The target is DinI from Pasteurellaceae.

Target sequence: MKTLDIRFVKEHDKKRLAEQEKTIEKLTQRLPDRIAEKFSDVNIRVRFSSSSGFDVSGFKGDEREEFLAFLEEIWDDPFLLDD

Starting binder sequence: RRRERMRRRIRRMQRRMSRYNTLMVLNFLHSLAQQSYQELQQRLAAAQQALAQAQEGDEELREELEEEIEEIQDDMEYSQFRIQDYAQVIQEYQ

Co-folded model of the target and the binder:
């Protein structure tokens, strides 16, 4: 099973937490459609966790490298997190 | 050239996005650049080994491998620039 798991450590500041929750909502809504343009059957999780970061799993060799390059393209888009 | 385009995109992010979103995007891109560089290193080693094993008479194969190696090296240089420039901007937000 192909998975992209994006994790955030919850902010303590009330204002920053609210902004963080908006970012998580946007990613949850927008990433599946952007990824589906090139890759099928990728399970996307965006969540709070004890550690921040991301993990890509379930991809075979060359496919993983292609996926990481595509994520770069998605993240370079200034409109990804646009209001 | 790609580096200058990247720097323009970073400045656009800084102008158009919140401080939090800019930091989050830059941290993600920095991690991606590091992972991409590591995978490019593995590809480079494999291509160099394949070139060393290619028969001298197979000019088409050798030319293809040399072109691939050059492309990989170009991509690695760009990834290093991404790593450096993203880290610098992230540090400025400290």
């Amino acid at each position: 099973m192909k998975t992209l798991d994006i994790r955030f450590v919850k902010e303590h500041d009330k204002k920053r937490l609210a902004e963080q929750e908006k970012t998580i909502e946007k990613l949850t809504q927008r990433l599946p459609d952007r990824i589906a343009e090139k890759f099928s059957d990728v399970n996307i999780r965006v969540r709070f966790s004890s550690s921040s970061g991301f993990d890509v799993s379930g991809f075979k060799g060359d496919e993983r490298e292609e996926f990481l390059a595509f994520l770069e393209e998605i993240w370079d888009d200034p409109f990804l997190l646009d209001d | 050239r790609r580096r200058e385009r990247m720097r323009r995109r970073i400045r656009r992010m800084q102008r158009r996005m919140s401080r939090y979103n800019t930091l989050m995007v830059l941290n993600f891109l920095h991690s991606l650049a590091q992972q991409s560089y590591q995978e490019l290193q593995q590809r480079l080693a494999a291509a160099q080994q394949a070139l060393a094993q290619a028969q001298e008479g197979d000019e088409e194969l050798r030319e293809e491998l040399e072109e691939e190696i050059e492309e990989i090296q170009d991509d690695m240089e760009y990834s290093q620039f991404r790593i450096q420039d993203y880290a610098q901007v992230i540090q400025e937000y400290q």

All structures and outcomes described here are computed predictions, untested by experiment.

## Glu39Asp

The first mutant shortens Glu39, on the binder's second helix, which forms a salt bridge with target Arg64. With Glu39Asp, predicted binding comes out stronger than for the starting design, and this mutant becomes the baseline. Aspartate keeps the bridge, perhaps at a lower cost in side-chain freedom.

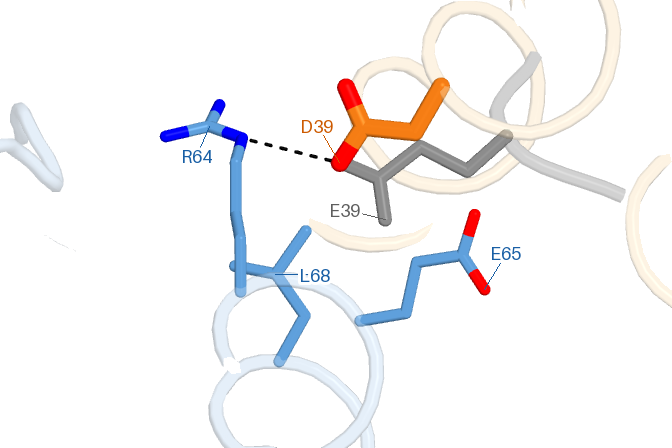
Glu39Asp, with the old side chain in gray, the new one in orange, and target Arg64, Glu65 and Leu68 in blue. Here and below, any dashes link polar atoms that lie close in one sampled model; the discussion ignores those that don't recur across predictions.

## Arg12Val

Arg12, on the binder's first helix, rests against target Pro78. Should the binder carry Arg12Val, its affinity is expected to rise, so the mutation is kept. Valine still meets the proline, and binder Met13 gains contact with target Asp76. A compact nonpolar group may suit the proline ring better than a long, charged one.

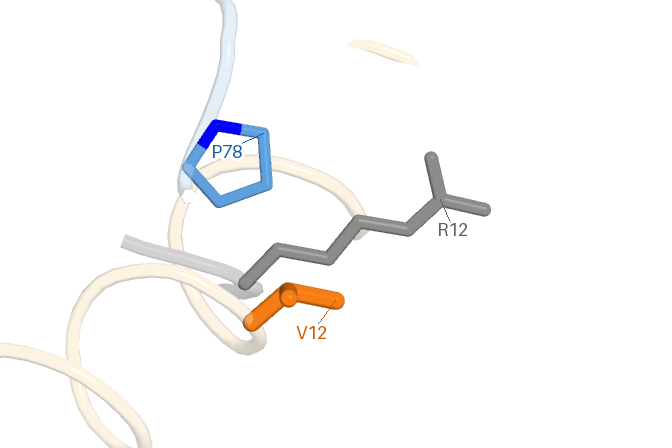
Arg12Val beside target Pro78.

## Arg43Lys

Binder Arg43, on the second helix, lies against target Glu65 and pairs with its charge. The Arg43Lys mutant's predicted affinity is maintained, and the baseline stays unchanged. Lysine loses the packing but preserves the salt bridge, suggesting that either positive group serves.

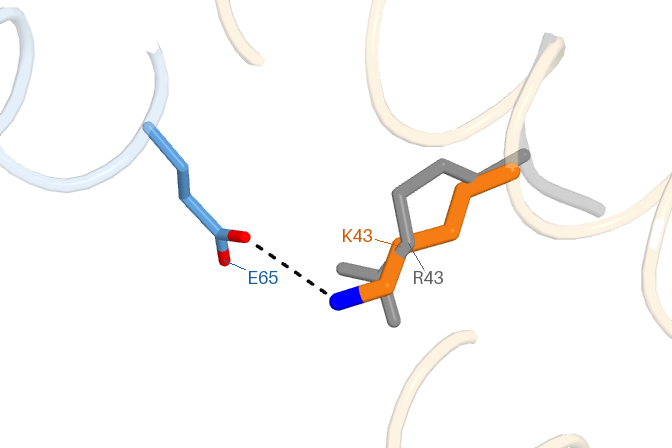
Arg43Lys beside target Glu65.

## Leu32Arg and Tyr86Phe

Leu32, on the binder's second helix, nestles among target Phe54, Leu68, Leu71 and Glu72, while Tyr86, on its third, grazes target Glu72 and Asp76. When Leu32Arg and Tyr86Phe are introduced, modelled binding declines sharply, and both are discarded. No reliable bound arrangement emerges. Burying a charge in a largely hydrophobic patch is the likeliest cause, although the two effects are not separated.

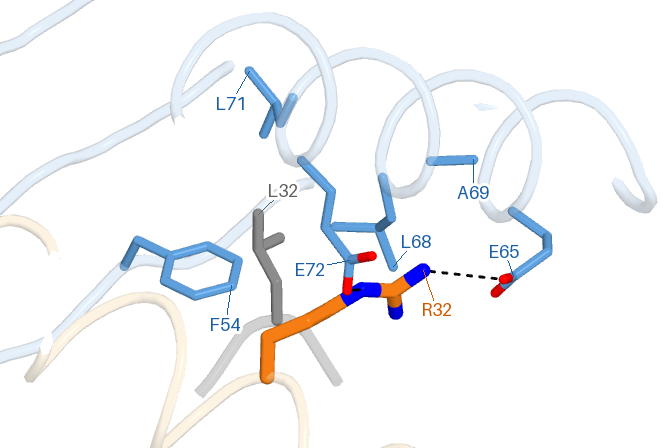
Leu32Arg among target Phe54, Glu65, Leu68, Ala69, Leu71 and Glu72.

## Ser79Ala

Ser79, on the binder's third helix, makes no lasting contact with the target. The Ser79Ala mutant is set against the baseline, and its computed binding is indistinguishable. Alanine also stays out of the interface, which probably explains the tolerance. Serine is retained.

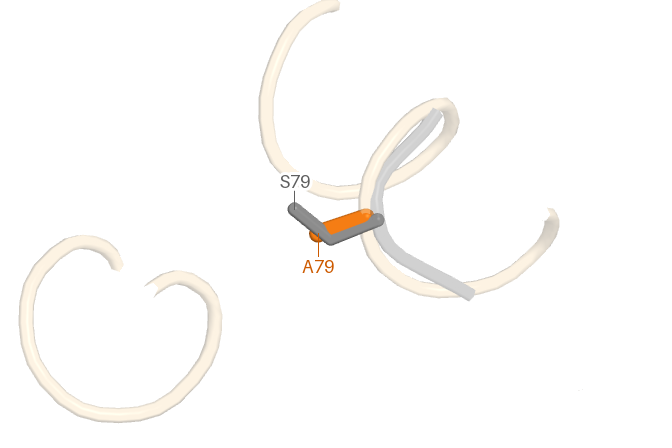
Ser79Ala, with no target residue near enough to draw.

## Leu26Met, Ser36Thr and Arg43Lys

Along the binder's second helix, Leu26 has no regular target partner, Ser36 brushes target Leu68, and Arg43 pairs with target Glu65. With Leu26Met, Ser36Thr and Arg43Lys, predicted binding comes out stronger, and all three enter the baseline.

The new residues behave much like the old, with Lys43 keeping just the salt bridge, while binder Met17 loses contact with target Leu81. These contacts do not explain the gain. Arg43Lys was neutral alone, so the other mutations or the combination may be responsible.

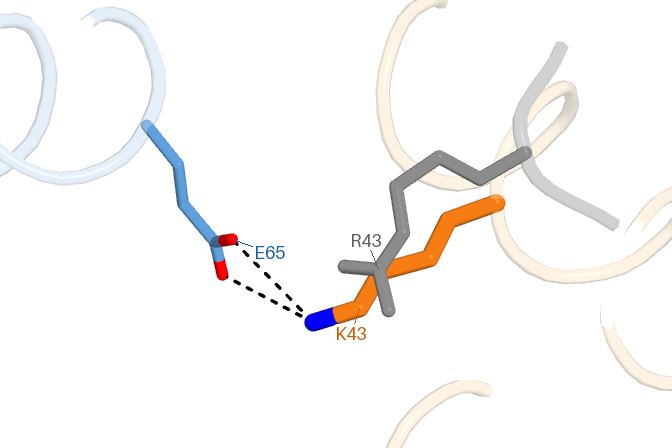
Arg43Lys next to target Glu65.

## Arg16Met and Leu32His

Binder Arg16, on the first helix, touches target Pro78 and Phe79, and binder Leu32 occupies the patch around target Phe54 and Leu71. Should the binder carry Arg16Met and Leu32His, its affinity is predicted to fall steeply. The binder can no longer be placed with confidence, and neither mutation is kept. Suspicion again falls on a polar replacement for Leu32, though again it is not tested alone.

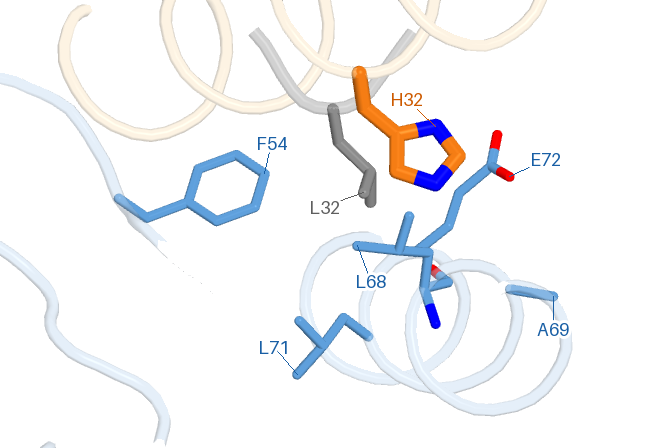
Leu32His among target Phe54, Leu68, Ala69, Leu71 and Glu72.

## Ala50Gln

Ala50 lies on the binder's second helix, outside the interface. The Ala50Gln mutant's computed affinity is maintained, and alanine stays. Glutamine finds no partner either, the likely reason for its small effect. Elsewhere, binder Met24 reaches target Leu81, and binder Ser18 loses a hydrogen bond to target Glu19.

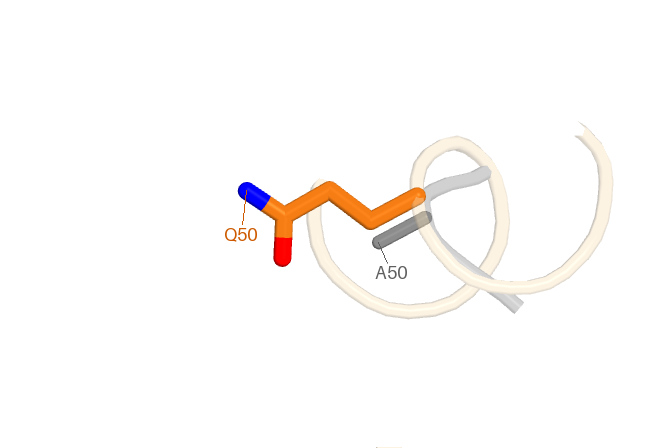
Ala50Gln, with no target residue close enough to show.

## Arg16His and Met24Asn

Binder Arg16 leans on target Pro78 and Phe79, while binder Met24, on the second helix, contacts target Phe8 and Thr23. When Arg16His and Met24Asn are introduced, predicted binding improves, and the pair is carried forward.

His16 makes no persistent contact, and Asn24 lies against target Leu81. Binder Asn21 trades its hydrogen bond to target Thr23 for one to the Leu81 backbone, and the bond from binder Ser18 to target Glu19 disappears. A better grip on Leu81 may underlie the gain, but neither mutation can be credited alone.

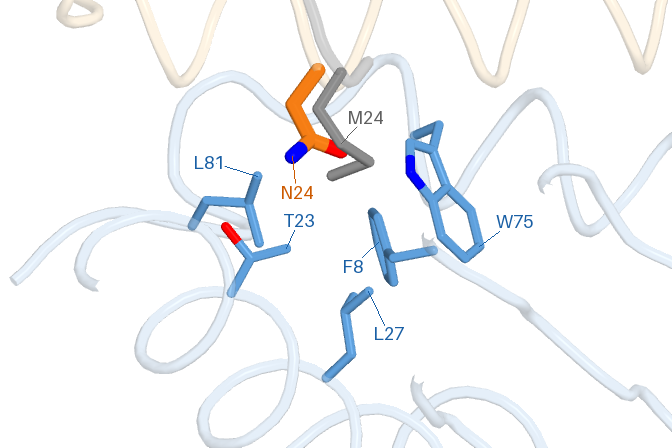
Met24Asn with target Phe8, Thr23, Leu27, Trp75 and Leu81.

## Tyr20Asn

Tyr20, early in the binder's second helix, lies across target Glu19 and Gln20. Set against the baseline, the Tyr20Asn mutant proves indistinguishable in modelled binding and is not adopted. Asparagine only skims Glu19, so the ring's contacts apparently contribute little.

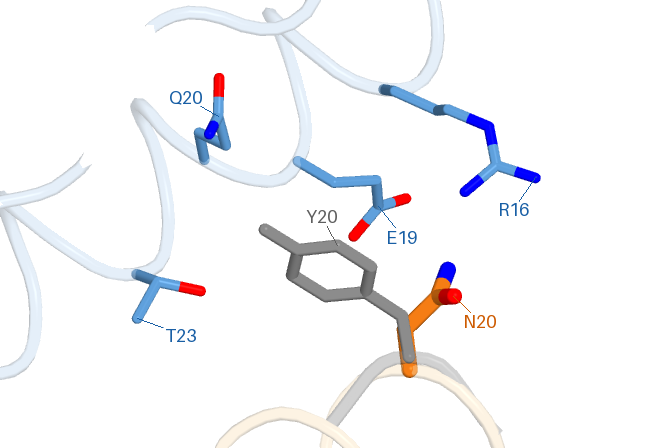
Tyr20Asn with target Arg16, Glu19, Gln20 and Thr23.

## Asn24Ile and Val25Leu

Binder Asn24 touches target Leu81, and its neighbour Val25 touches target Trp75. With Asn24Ile and Val25Leu, predicted binding comes out far weaker, and the baseline stands.

Ile24 now meets target Phe8, and Leu25 spans Trp75 and Leu81. Binder Met13 gains contact with target Pro78, and binder Arg82 a salt bridge to target Asp76. However, binder Asn21 loses its bond to the Leu81 backbone, and binder Leu29 leaves target Glu72. The added bulk may disturb a close fit, though either mutation could be responsible.

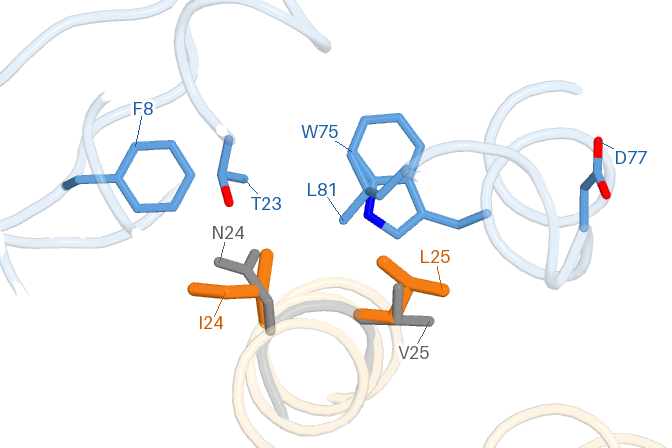
Val25Leu and Asn24Ile with target Phe8, Thr23, Trp75, Asp77 and Leu81.

## Phe28Trp

Phe28, on the binder's second helix, sits in a hydrophobic cluster of target Ile6, Phe54, Leu71 and Trp75. Should the binder carry Phe28Trp, its affinity is expected to fall greatly, so phenylalanine stays.

Tryptophan reaches target Phe8 and Leu27 but leaves Leu71, and the binder shifts. Binder Asn21 and Gln35 lose their hydrogen bonds to the target backbone, and binder Leu29 parts from target Glu72. The larger ring seems to fit only by displacing the helix.

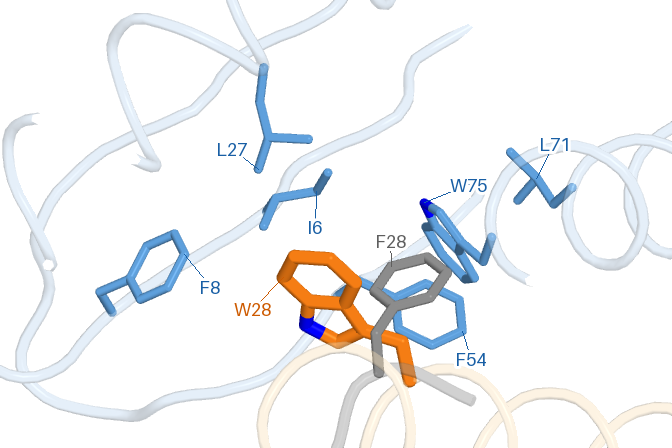
Phe28Trp among target Ile6, Phe8, Leu27, Phe54, Leu71 and Trp75.

## Ser31Glu

Ser31, a turn further along the binder helix, touches target Phe54. The Ser31Glu mutant's predicted affinity is maintained, and the mutation is set aside. Glutamate keeps that contact, and binder Asp39 adds packing against target Arg64. The new carboxylate can presumably remain in solvent.

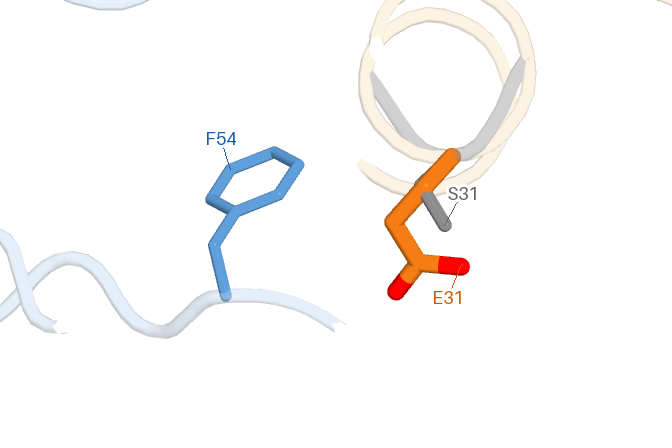
Ser31Glu beside target Phe54.

## Arg9His

Arg9, on the binder's first helix, rests on target Asp76 and forms a salt bridge with it. When Arg9His is introduced, computed binding holds steady, and the baseline keeps arginine. Histidine stays against Asp76 and hydrogen-bonds to its backbone, while binder His16 picks up target Pro78 and Phe79. These contacts may offset the lost bridge.

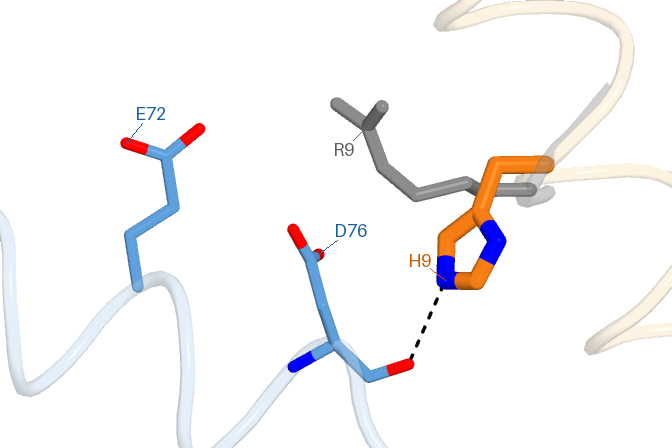
Arg9His with target Glu72 and Asp76.

## Tyr78Arg

Tyr78, on the binder's third helix, makes only glancing contact with target Glu72. Set against the baseline, the Tyr78Arg mutant is far inferior in predicted binding and is dropped. Arginine finds no stable target partner, and the binder moves, its Asn21 no longer packing against target Leu81 and its Gln35 losing a hydrogen bond to the target Phe54 backbone. Tyrosine's slight contact cannot readily explain this; the ring may instead brace the binder's own helices.

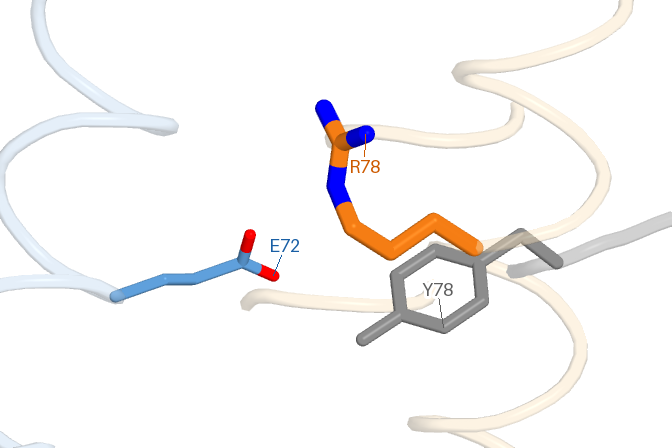
Tyr78Arg near target Glu72.

## Leu29His

Leu29, on the binder's second helix, presses against target Glu72 and Trp75. With Leu29His, modelled binding comes out much weaker, and leucine is retained. Histidine keeps both contacts and adds hydrogen bonds to target Asp76 and the Trp75 backbone, while binder Gln35 loses its bond to target Phe54. The new bonds probably fail to repay the cost of removing a polar ring from water.

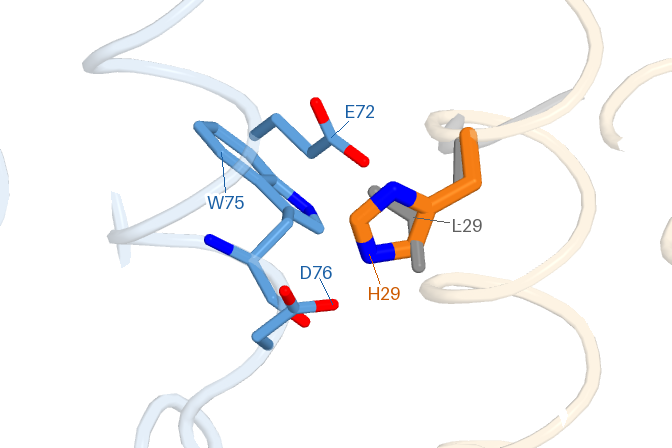
Leu29His with target Glu72, Trp75 and Asp76.

## Asn24Gln, Phe28Leu and Arg82Leu

In the binder, Asn24 touches target Leu81, Phe28 fills the hydrophobic cluster, and third-helix Arg82 forms a salt bridge with target Glu72. Should the binder carry Asn24Gln, Phe28Leu and Arg82Leu, its affinity is predicted to fall sharply, and none is kept. The prediction yields no dependable complex. An underfilled cluster and a lost charge pair are both plausible causes, but the mutations cannot be judged individually.

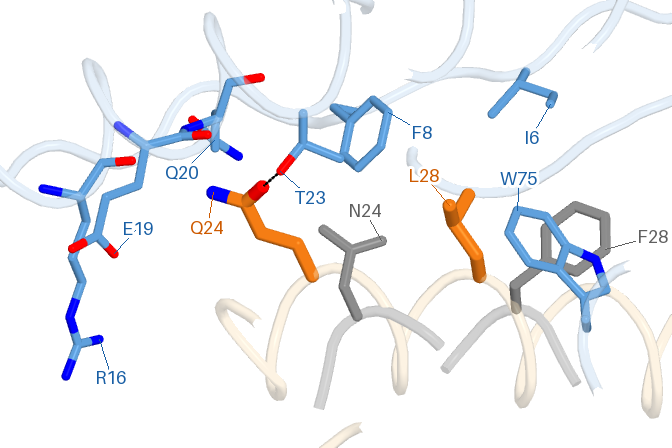
Phe28Leu and Asn24Gln with target Ile6, Phe8, Arg16, Glu19, Gln20, Thr23 and Trp75.

## Asn24His

Here binder Asn24, which lies against target Leu81, changes alone. The Asn24His mutant's predicted affinity is maintained, and asparagine stays. Histidine contacts target Phe8 and hydrogen-bonds to target Trp75. Binder Asn21 switches its hydrogen bond back to target Thr23, and binder Gln35 loses its bond to target Phe54. Gains and losses appear to balance, so the bonds to the target backbone seem replaceable.

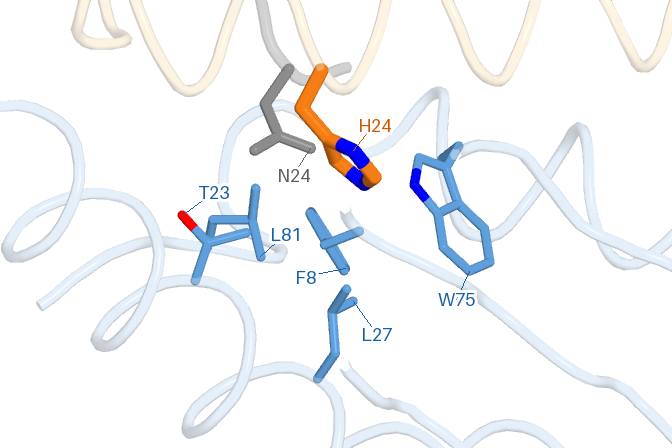
Asn24His with target Phe8, Thr23, Leu27, Trp75 and Leu81.

## The resulting design

The best design carries Arg12Val, Arg16His, Met24Asn, Leu26Met, Ser36Thr, Glu39Asp and Arg43Lys. Its interface is confidently modelled, and its predicted binding is far stronger than that of the starting design.

Final binder sequence: RRRERMRRRIRVMQRHMSRYNTLNVMNFLHSLAQQTYQDLQQKLAAAQQALAQAQEGDEELREELEEEIEEIQDDMEYSQFRIQDYAQVIQEYQ

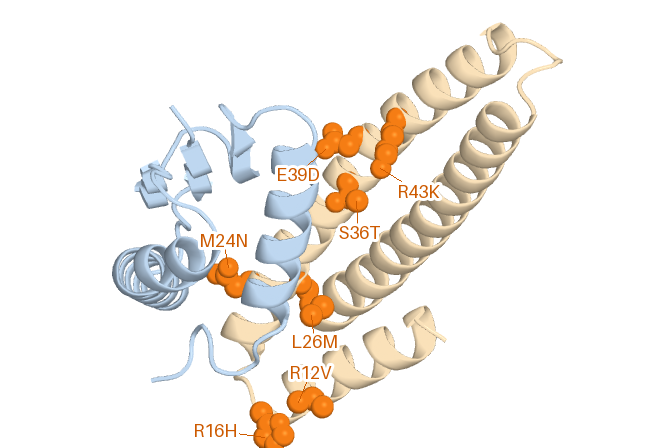
The final complex, with the target in pale blue, the binder in pale orange and the changed side chains as orange spheres.

The predictions favor a binder whose second helix presents closely fitted nonpolar side chains, Val25, Phe28, Leu29 and Leu32, to target Ile6, Phe54, Leu68, Leu71 and Trp75. Around this core they favor complementary charges: a short acid at binder position 39 for target Arg64, and lysine or arginine at 43 for target Glu65. Binder Arg82 pairs with target Glu72, though its contribution is not isolated. Valine suits binder position 12, arginine or histidine serves at 9, and asparagine or histidine at 24, while binder Asn21 and Gln35 supply flanking hydrogen bonds.

Binder positions 20, 31, 50 and 79 tolerate the replacements tried. The changes to avoid are a larger ring at 28, a polar ring at 29 and arginine in place of Tyr78. Combined mutants also argue against polar or charged groups at 32, a smaller side chain at 28, and added hydrophobic bulk at 24 and 25.